Minibinder designs against a nitroreductase family oxidoreductase

The target is a nitroreductase family deazaflavin-dependent oxidoreductase from Actinomycetes.

Target sequence, possibly a single domain: MQVARAIATVNKYVTNRVQGLWAWLIPPWAVVHHTGRTSGRAFRTPIVGFRTPQGFAIPMLYGPESQWVKNLVAAGGGEIQRGGKRYEFTGPRVISSSDITAKGIAGVYTRSAATALVGTIGRAV

Starting binder sequence: DEEIEELLKTVPEAMRRVIRNLLQEARRRGFGLDEKTLRAAIDRLSQLFNQMAAQQAANERQD

Co-folded model of the target and the binder:
Amino acid sequence: MQVARAIATVNKYVTNRVQGLWAWLIPPWAVVHHTGRTSGRAFRTPIVGFRTPQGFAIPMLYGPESQWVKNLVAAGGGEIQRGGKRYEFTGPRVISSSDITAKGIAGVYTRSAATALVGTIGRAV
Amino acid sequence: DEEIEELLKTVPEAMRRVIRNLLQEARRRGFGLDEKTLRAAIDRLSQLFNQMAAQQAANERQD
Repeated sequence: MQVARAIATVNKYVTNRVQGLWAWLIPPWAVVHHTGRTSGRAFRTPIVGFRTPQGFAIPMLYGPESQWVKNLVAAGGGEIQRGGKRYEFTGPRVISSSDITAKGIAGVYTRSAATALVGTIGRAV
Repeated sequence: DEEIEELLKTVPEAMRRVIRNLLQEARRRGFGLDEKTLRAAIDRLSQLFNQMAAQQAANERQD
């Protein structure tokens, strides 16, 4: 009984510490909705993105040659789904991560990629 | 951080930079990152980033 309570207490402490780490490390995902520039088909791509003074920035963690990026640029935008709502995403452009102002965890993600796709989040659709 | 680098050898190269930077920043911020916690963090971050990469690749095949 005393041992079982001690084990439960230790497990709770470890779980709470790890939970704090995860909450800090992993921002909420968003989904970009984009249109294929050749096929015209609708696609959905999960991304991590942050509001910055330069716009809504999506670090290109897998390199600059991603098709979802090319689709968004070709169409002049798409939609971003966050928190159960969809928003217009307009004016997308690829810029150097060094030109983005981001602090904390957003800065770590942004500086982990050479470039980011930046655009404007508009009105809900 | 030689401990982090050894554990990252199991991670695809494309993800190593972001995971390394996240864990180094977490350690800098005072999180207790013993070996067990580092393994768990790397596994979970790799799983999440692998899911993102797989979805992006699927979209690329369809256009």

Every structure and effect described here comes from a computed model of the complex, not from measurement.

Design 1. R17K, in helix 2 of the binder, scores about level with the starting design, which is retained. Arg17 rests against target Ser112, and lysine does the same, as might be expected of another long, positively charged side chain. Elsewhere, binder Glu60 gains a contact with target Ser66, while binder Leu45 and Leu48 lose theirs with target Ile26.

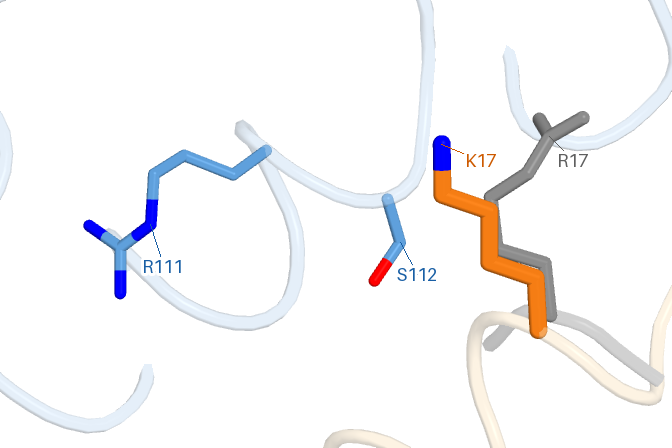
R17K is shown with the old side chain in gray, the new one in orange, and target Arg111 and Ser112 in blue. Throughout, dashed lines are the polar contacts of just the one model drawn; the text follows the consensus of the predictions, so the two can differ.

Design 2. L45I, in binder helix 3, is predicted to bind more weakly than the starting design and is dropped. Leu45 lies against target Ile26. Isoleucine keeps that contact and adds target Trp22, and binder Glu60 picks up target Ser66, so the contacts do not explain the loss. One possibility is that isoleucine, which branches next to the backbone, suits the helix less well.

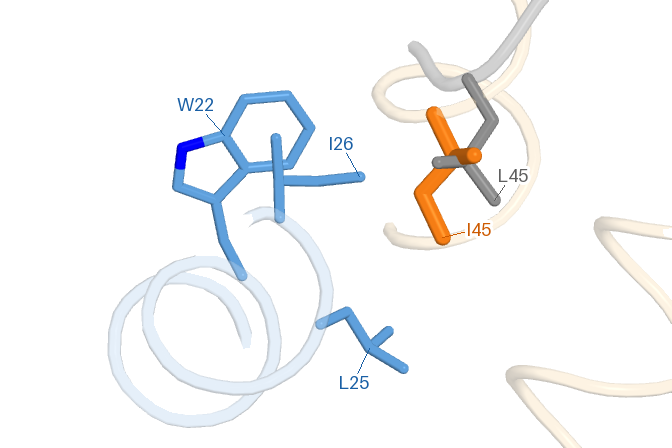
L45I is shown with target Trp22, Leu25 and Ile26.

Design 3. N59Y, late in binder helix 3, leaves predicted affinity about where it started and is not kept. Asn59 touches target Phe43 and hydrogen-bonds to target Thr45 and the backbone of target Arg44. Tyrosine lies against all three and keeps the backbone bond, but loses the bond to Thr45. The broader contact of the ring may offset that polar loss.

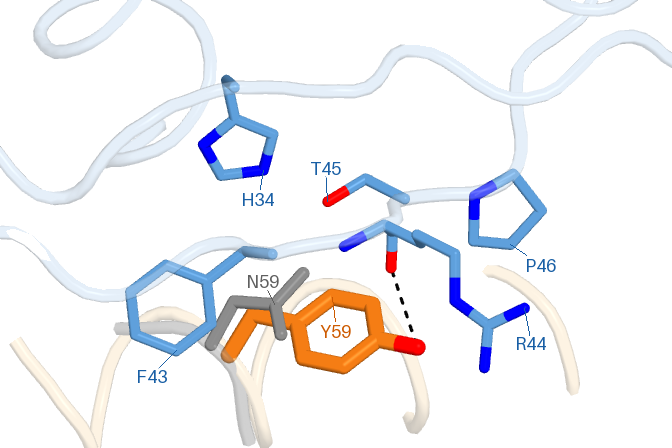
N59Y appears among target His34, Phe43, Arg44, Thr45 and Pro46.

Design 4. R17P underperforms the starting design in silico, so the binder keeps Arg17. Where arginine sits against target Ser112, proline only grazes it. Proline also lacks the backbone NH used in helical hydrogen bonds, so the loss could reflect both a shorter reach and strain in helix 2.

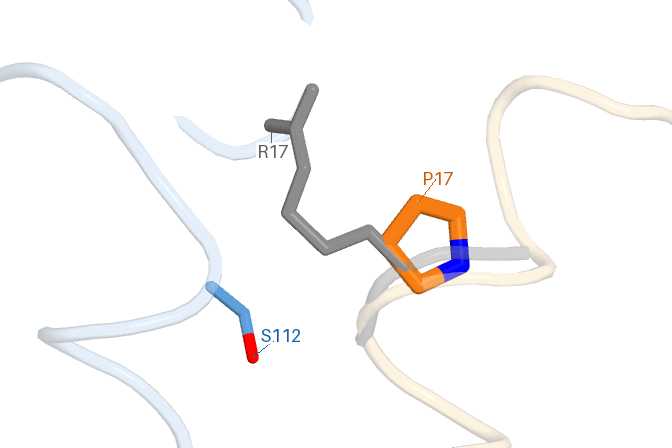
R17P is drawn beside target Ser112.

Design 5. With V18P, also in binder helix 2, predicted affinity falls below that of the starting design, and valine stays. Val18 fits against target Tyr109 and Ser112, whereas proline loses the tyrosine and hardly reaches the serine. A new salt bridge between binder Asp63 and target Arg37 does not make up the difference. Lost hydrophobic packing and a disturbed helix are both plausible causes.

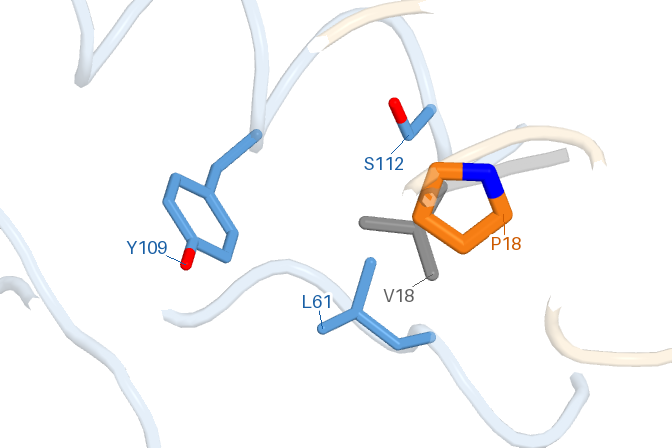
V18P is shown with target Leu61, Tyr109 and Ser112.

Design 6. A41R, in binder helix 3, is expected to hurt the starting design and is set aside. Ala41 makes only glancing contact with target Leu21 and Trp22. Arginine settles against Trp22, but binder Arg44 loses that same residue, binder Ala26 leaves target Trp24, and binder Leu48 leaves target Ile26. The long, charged side chain seems to make room for itself at the expense of the surrounding fit.

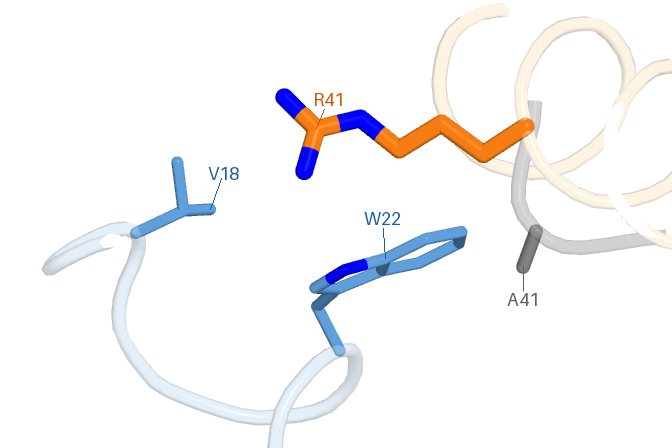
A41R is shown near target Val18 and Trp22, with the old binder laid onto the new pose.

Design 7. M15L, in binder helix 2, performs about the same as the starting design in silico and is not carried forward. Met15 only brushes target Tyr62, while leucine makes fuller contact with it. Extra hydrophobic contact alone appears to be worth little at this spot.

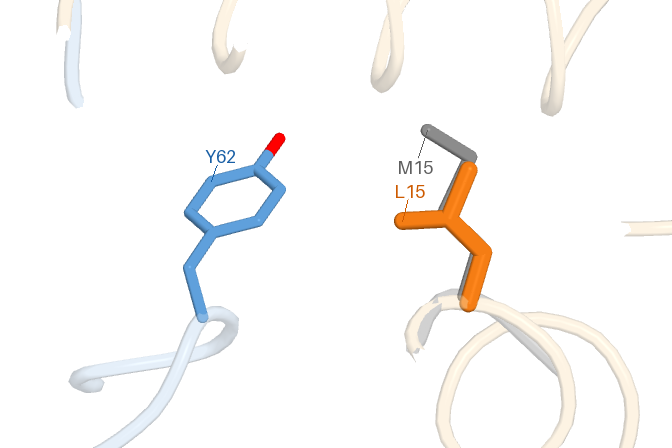
M15L is drawn beside target Tyr62.

Design 8. Q56W, in binder helix 3, scores below the starting design and is dropped. Gln56 contacts target Thr45, Tyr62 and Trp68, and hydrogen-bonds to the last of these. Tryptophan still touches all three and adds target Pro46, exchanging the bond to Trp68 for one to the Pro46 backbone. Binder Met52 meanwhile loses target Tyr62, which suggests that the bulky ring disturbs the packing one helical turn away.

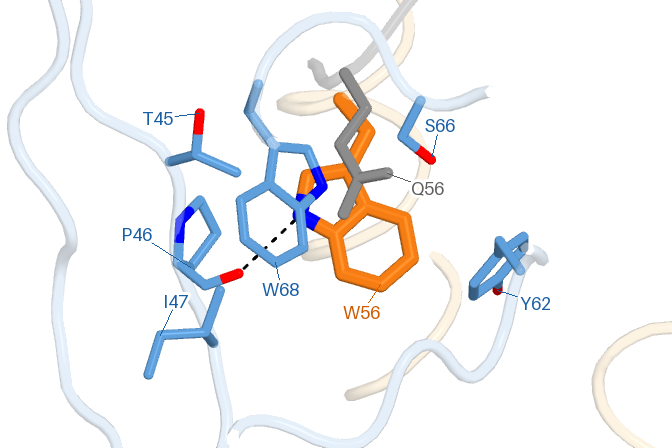
Q56W appears among target Thr45, Pro46, Ile47, Tyr62, Ser66 and Trp68.

Design 9. Q51N, in binder helix 3, is predicted to bind about as tightly as the starting design, which remains the best design so far. Neither glutamine nor asparagine holds a consistent contact with the target, so shortening this side chain by one carbon probably goes unnoticed at the interface.

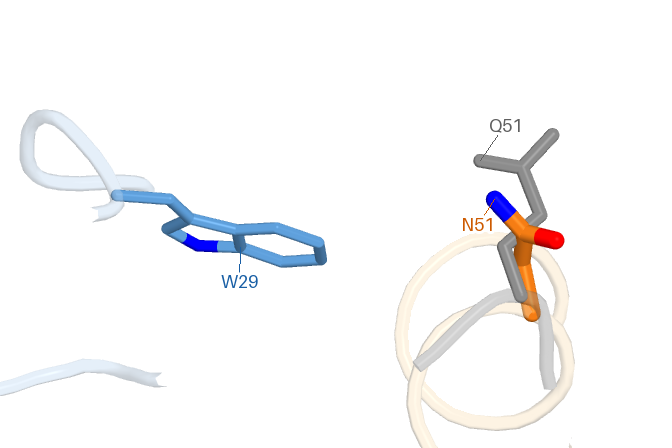
Q51N is shown with target Trp29.

Design 10. F49K, in binder helix 3, scores far below the starting design and is discarded. Phe49 rests against target Tyr109 and makes a backbone hydrogen bond to target Tyr62. With lysine, the binder cannot be placed reliably on the target, so there are no new contacts to interpret. A likely reason is that an aromatic ring suited to a hydrophobic site has given way to a charge that is costly to bury.

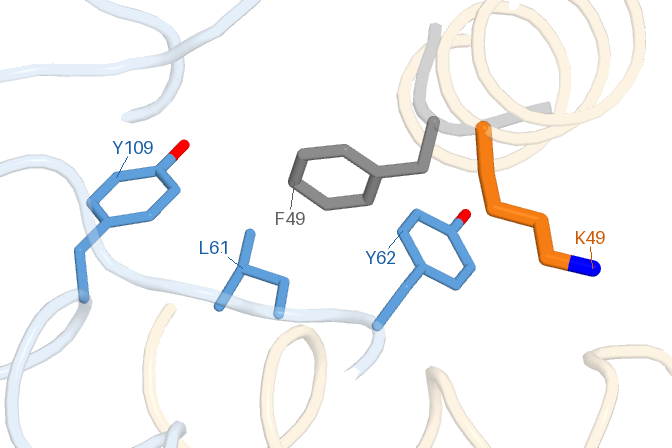
F49K is shown with target Leu61, Tyr62 and Tyr109.

Design 11. M52L, in binder helix 3, is predicted to bind more tightly than the starting design and becomes the best design so far. Met52 contacts target Trp29, Ile47, Val48 and Tyr62. Leucine keeps both aromatic partners and trades Ile47 and Val48 for target Pro46. It is still hydrophobic but has fewer rotatable bonds, so it may fit this nonpolar patch at a lower cost in flexibility. Leu52 is carried forward.

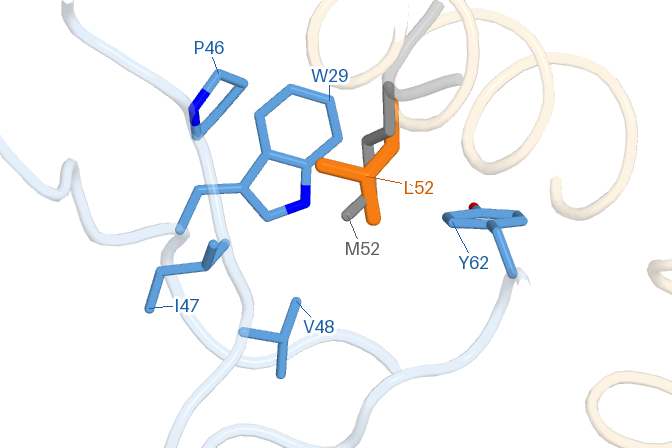
M52L appears among target Trp29, Pro46, Ile47, Val48 and Tyr62.

Design 12. R61E, at the end of binder helix 3, scores about even with the best design so far and is not kept. Neither side chain engages the target in a lasting way, which probably explains why reversing the charge is tolerated. Binder Gln62 loses its contact with target Phe43 at no evident cost.

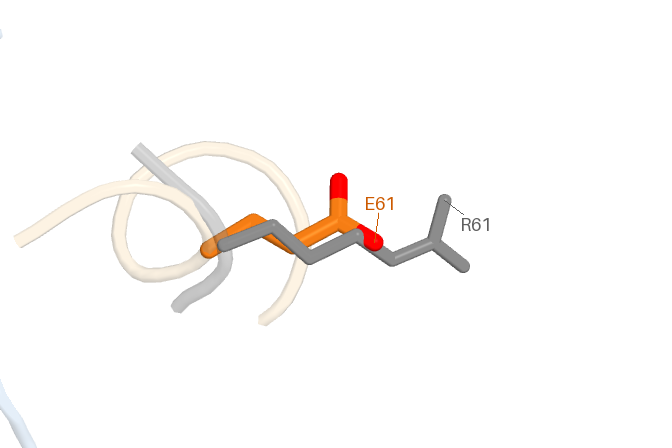
R61E is shown alone, with no target residue close enough to draw.

Design 13. A53W, in binder helix 3, underperforms the best design so far in silico, and alanine stays. Both residues sit against target Tyr62, so the contacts offer no clear explanation. Tryptophan gains no new partner for all its size, and it may be too large for a place where the helix runs close to the tyrosine.

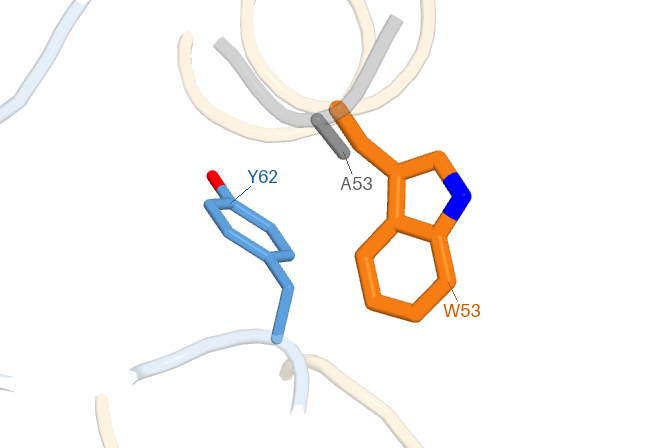
A53W is drawn beside target Tyr62.

Design 14. With M15N, in binder helix 2, predicted affinity rises above that of the best design so far, and Asn15 is carried forward with Leu52. In the Leu52 background, Met15 has no stable target contact. Asparagine both touches target Tyr62 and hydrogen-bonds to it. Binder Ala14 also reaches that tyrosine and binder Leu45 meets target Leu25, although binder Arg28 comes near the like charge of target Arg111. Leucine touched Tyr62 without benefit in design 7, so the hydrogen bond is a plausible source of the gain, though the two backgrounds differ at binder position 52.

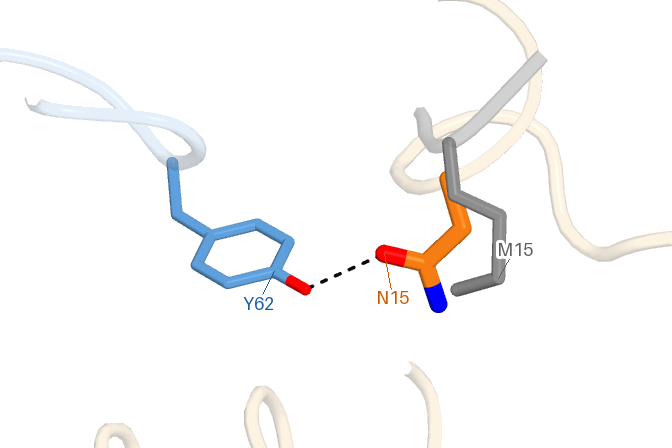
M15N is drawn beside target Tyr62.

Design 15. R17G is predicted to bind more weakly than the best design so far and is dropped. Binder Arg17 now hydrogen-bonds to the backbone of target Arg111 as well as leaning on target Ser112. Glycine loses the bond and scarcely meets the serine, and binder Asp63 loses its bonds to the backbone of target Arg37 and Thr38. Taken with the lysine and proline results, this suggests that position 17 needs a side chain that reaches Ser112 and supports the helix.

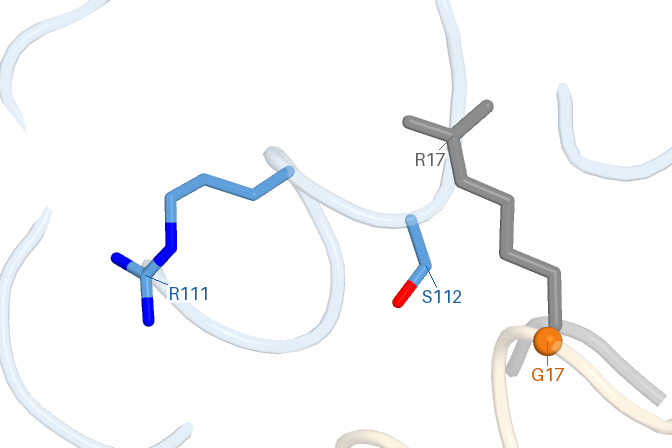
R17G is shown with target Arg111 and Ser112.

Design 16. E60D, late in binder helix 3, is expected neither to help nor to hurt, and the best design so far keeps Glu60. Both acidic residues contact target Ser66 and Gln67 and hydrogen-bond to the Gln67 backbone. The shorter side chain apparently reaches far enough to do the same job.

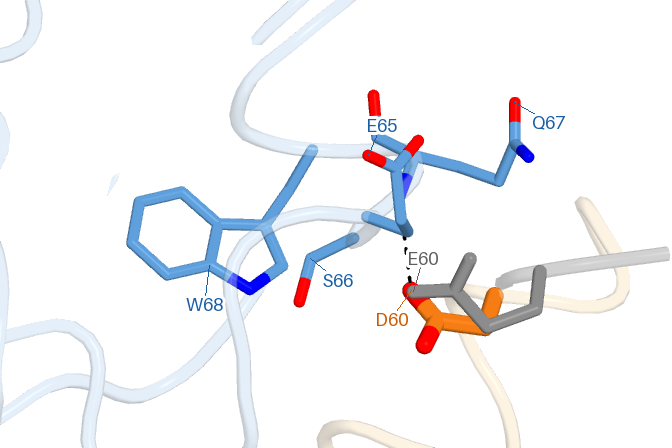
E60D appears among target Glu65, Ser66, Gln67 and Trp68.

Design 17. D63A, at the tip of the binder's tail, scores on a par with the best design so far and is not kept. Asp63 touches target Gly36, Thr38 and Phe43, and hydrogen-bonds to the backbone of target Arg37, Thr38 and Ser39 and to the Ser39 side chain. Alanine bonds only to Ser39, through its own backbone, while binder Gln62 gains a backbone bond to target Asn71. Binder Arg17, Leu48 and Glu60 also lose interactions with target Arg111, Trp29 and Ser66, respectively. The contacts do not explain why so much loss costs so little, though bonds made by a mobile chain end may be weak.

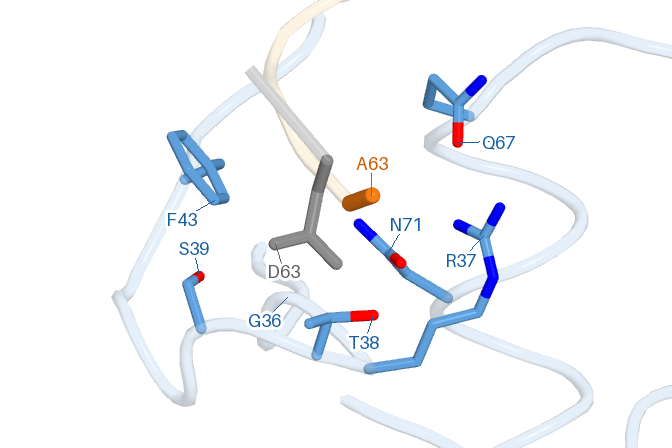
D63A appears among target Gly36, Arg37, Thr38, Ser39, Phe43, Gln67 and Asn71.

Design 18. L48Q, in binder helix 3, outperforms the best design so far in silico and is carried forward with Asn15 and Leu52. Leucine and glutamine both lie against target Trp29, and the only other change is that binder Leu45 loses target Leu25, so the contacts leave the gain unexplained. If the position is partly exposed, glutamine could cover the ring while offering its amide to water.

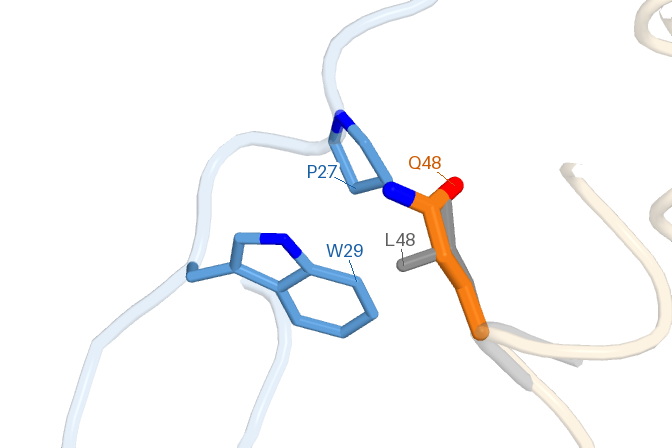
L48Q is shown with target Pro27 and Trp29.

Design 19. L33M, in the loop between binder helices 2 and 3, is expected to hurt the best design so far, and leucine stays. Leu33 nestles against target Leu21, which methionine only skims. The branched shape of leucine seems to hold this hydrophobic contact better than a flexible, unbranched chain does.

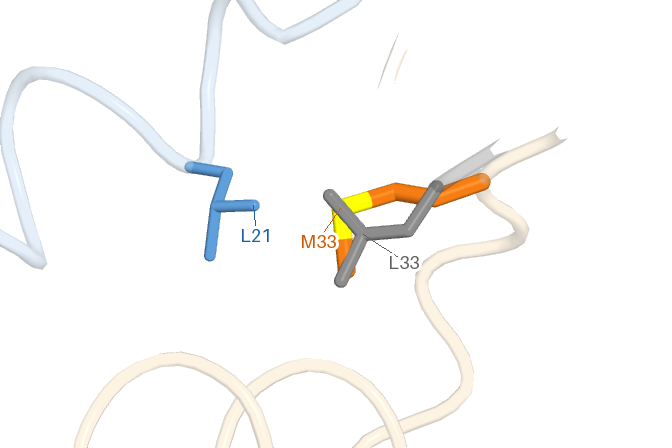
L33M is drawn beside target Leu21.

The best design overall is design 18, which combines M15N, L48Q and M52L. It scores far above the starting design, and its interface is predicted with confidence.

Final binder sequence: DEEIEELLKTVPEANRRVIRNLLQEARRRGFGLDEKTLRAAIDRLSQQFNQLAAQQAANERQD

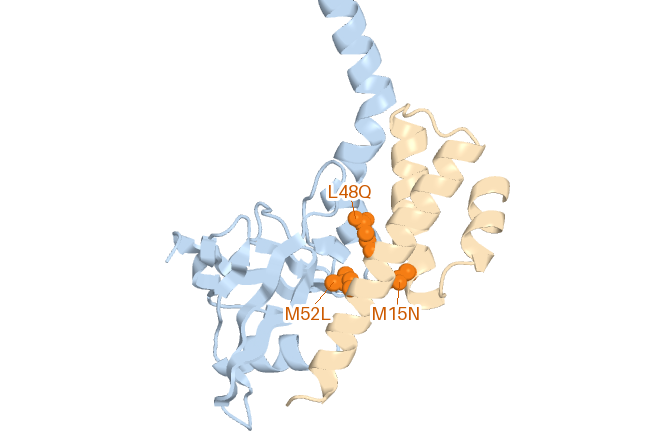
The whole final complex is shown with the target in pale blue, the binder in pale orange, and the side chains that differ from the start as orange spheres.

Against this target, the predictions favor a hydrophobic center on binder helix 3. Binder Phe49 lies against target Pro27, Leu61 and Tyr109, and replacing it with lysine causes the largest predicted loss. Binder position 52 does better with leucine than methionine against target Trp29, Pro46 and Tyr62, and position 53 does better with alanine than tryptophan. Around this center, neutral amides are favored on the binder: Asn15 hydrogen-bonds to target Tyr62, Gln48 rests on target Trp29, and Gln56 sits by target Thr45 and Tyr62.

Binder helix 2 and the following loop extend the interface. The predictions favor a long side chain, arginine or lysine, at position 17 beside target Ser112, valine over proline at position 18 beside target Tyr109, and leucine over methionine at position 33 beside target Leu21. Binder positions 51, 59, 60, 61 and 63 each tolerate the one substitution tried, even where modelled hydrogen bonds are lost.

The binder changes that the predictions disfavor are a positive charge in place of Phe49, proline at 17 or 18, glycine at 17, isoleucine at 45, and much bulkier side chains at 41, 53 and 56. Added contact alone is a poor guide here, and the modelled site appears to reward side chains that match its shape and polarity without displacing their neighbors.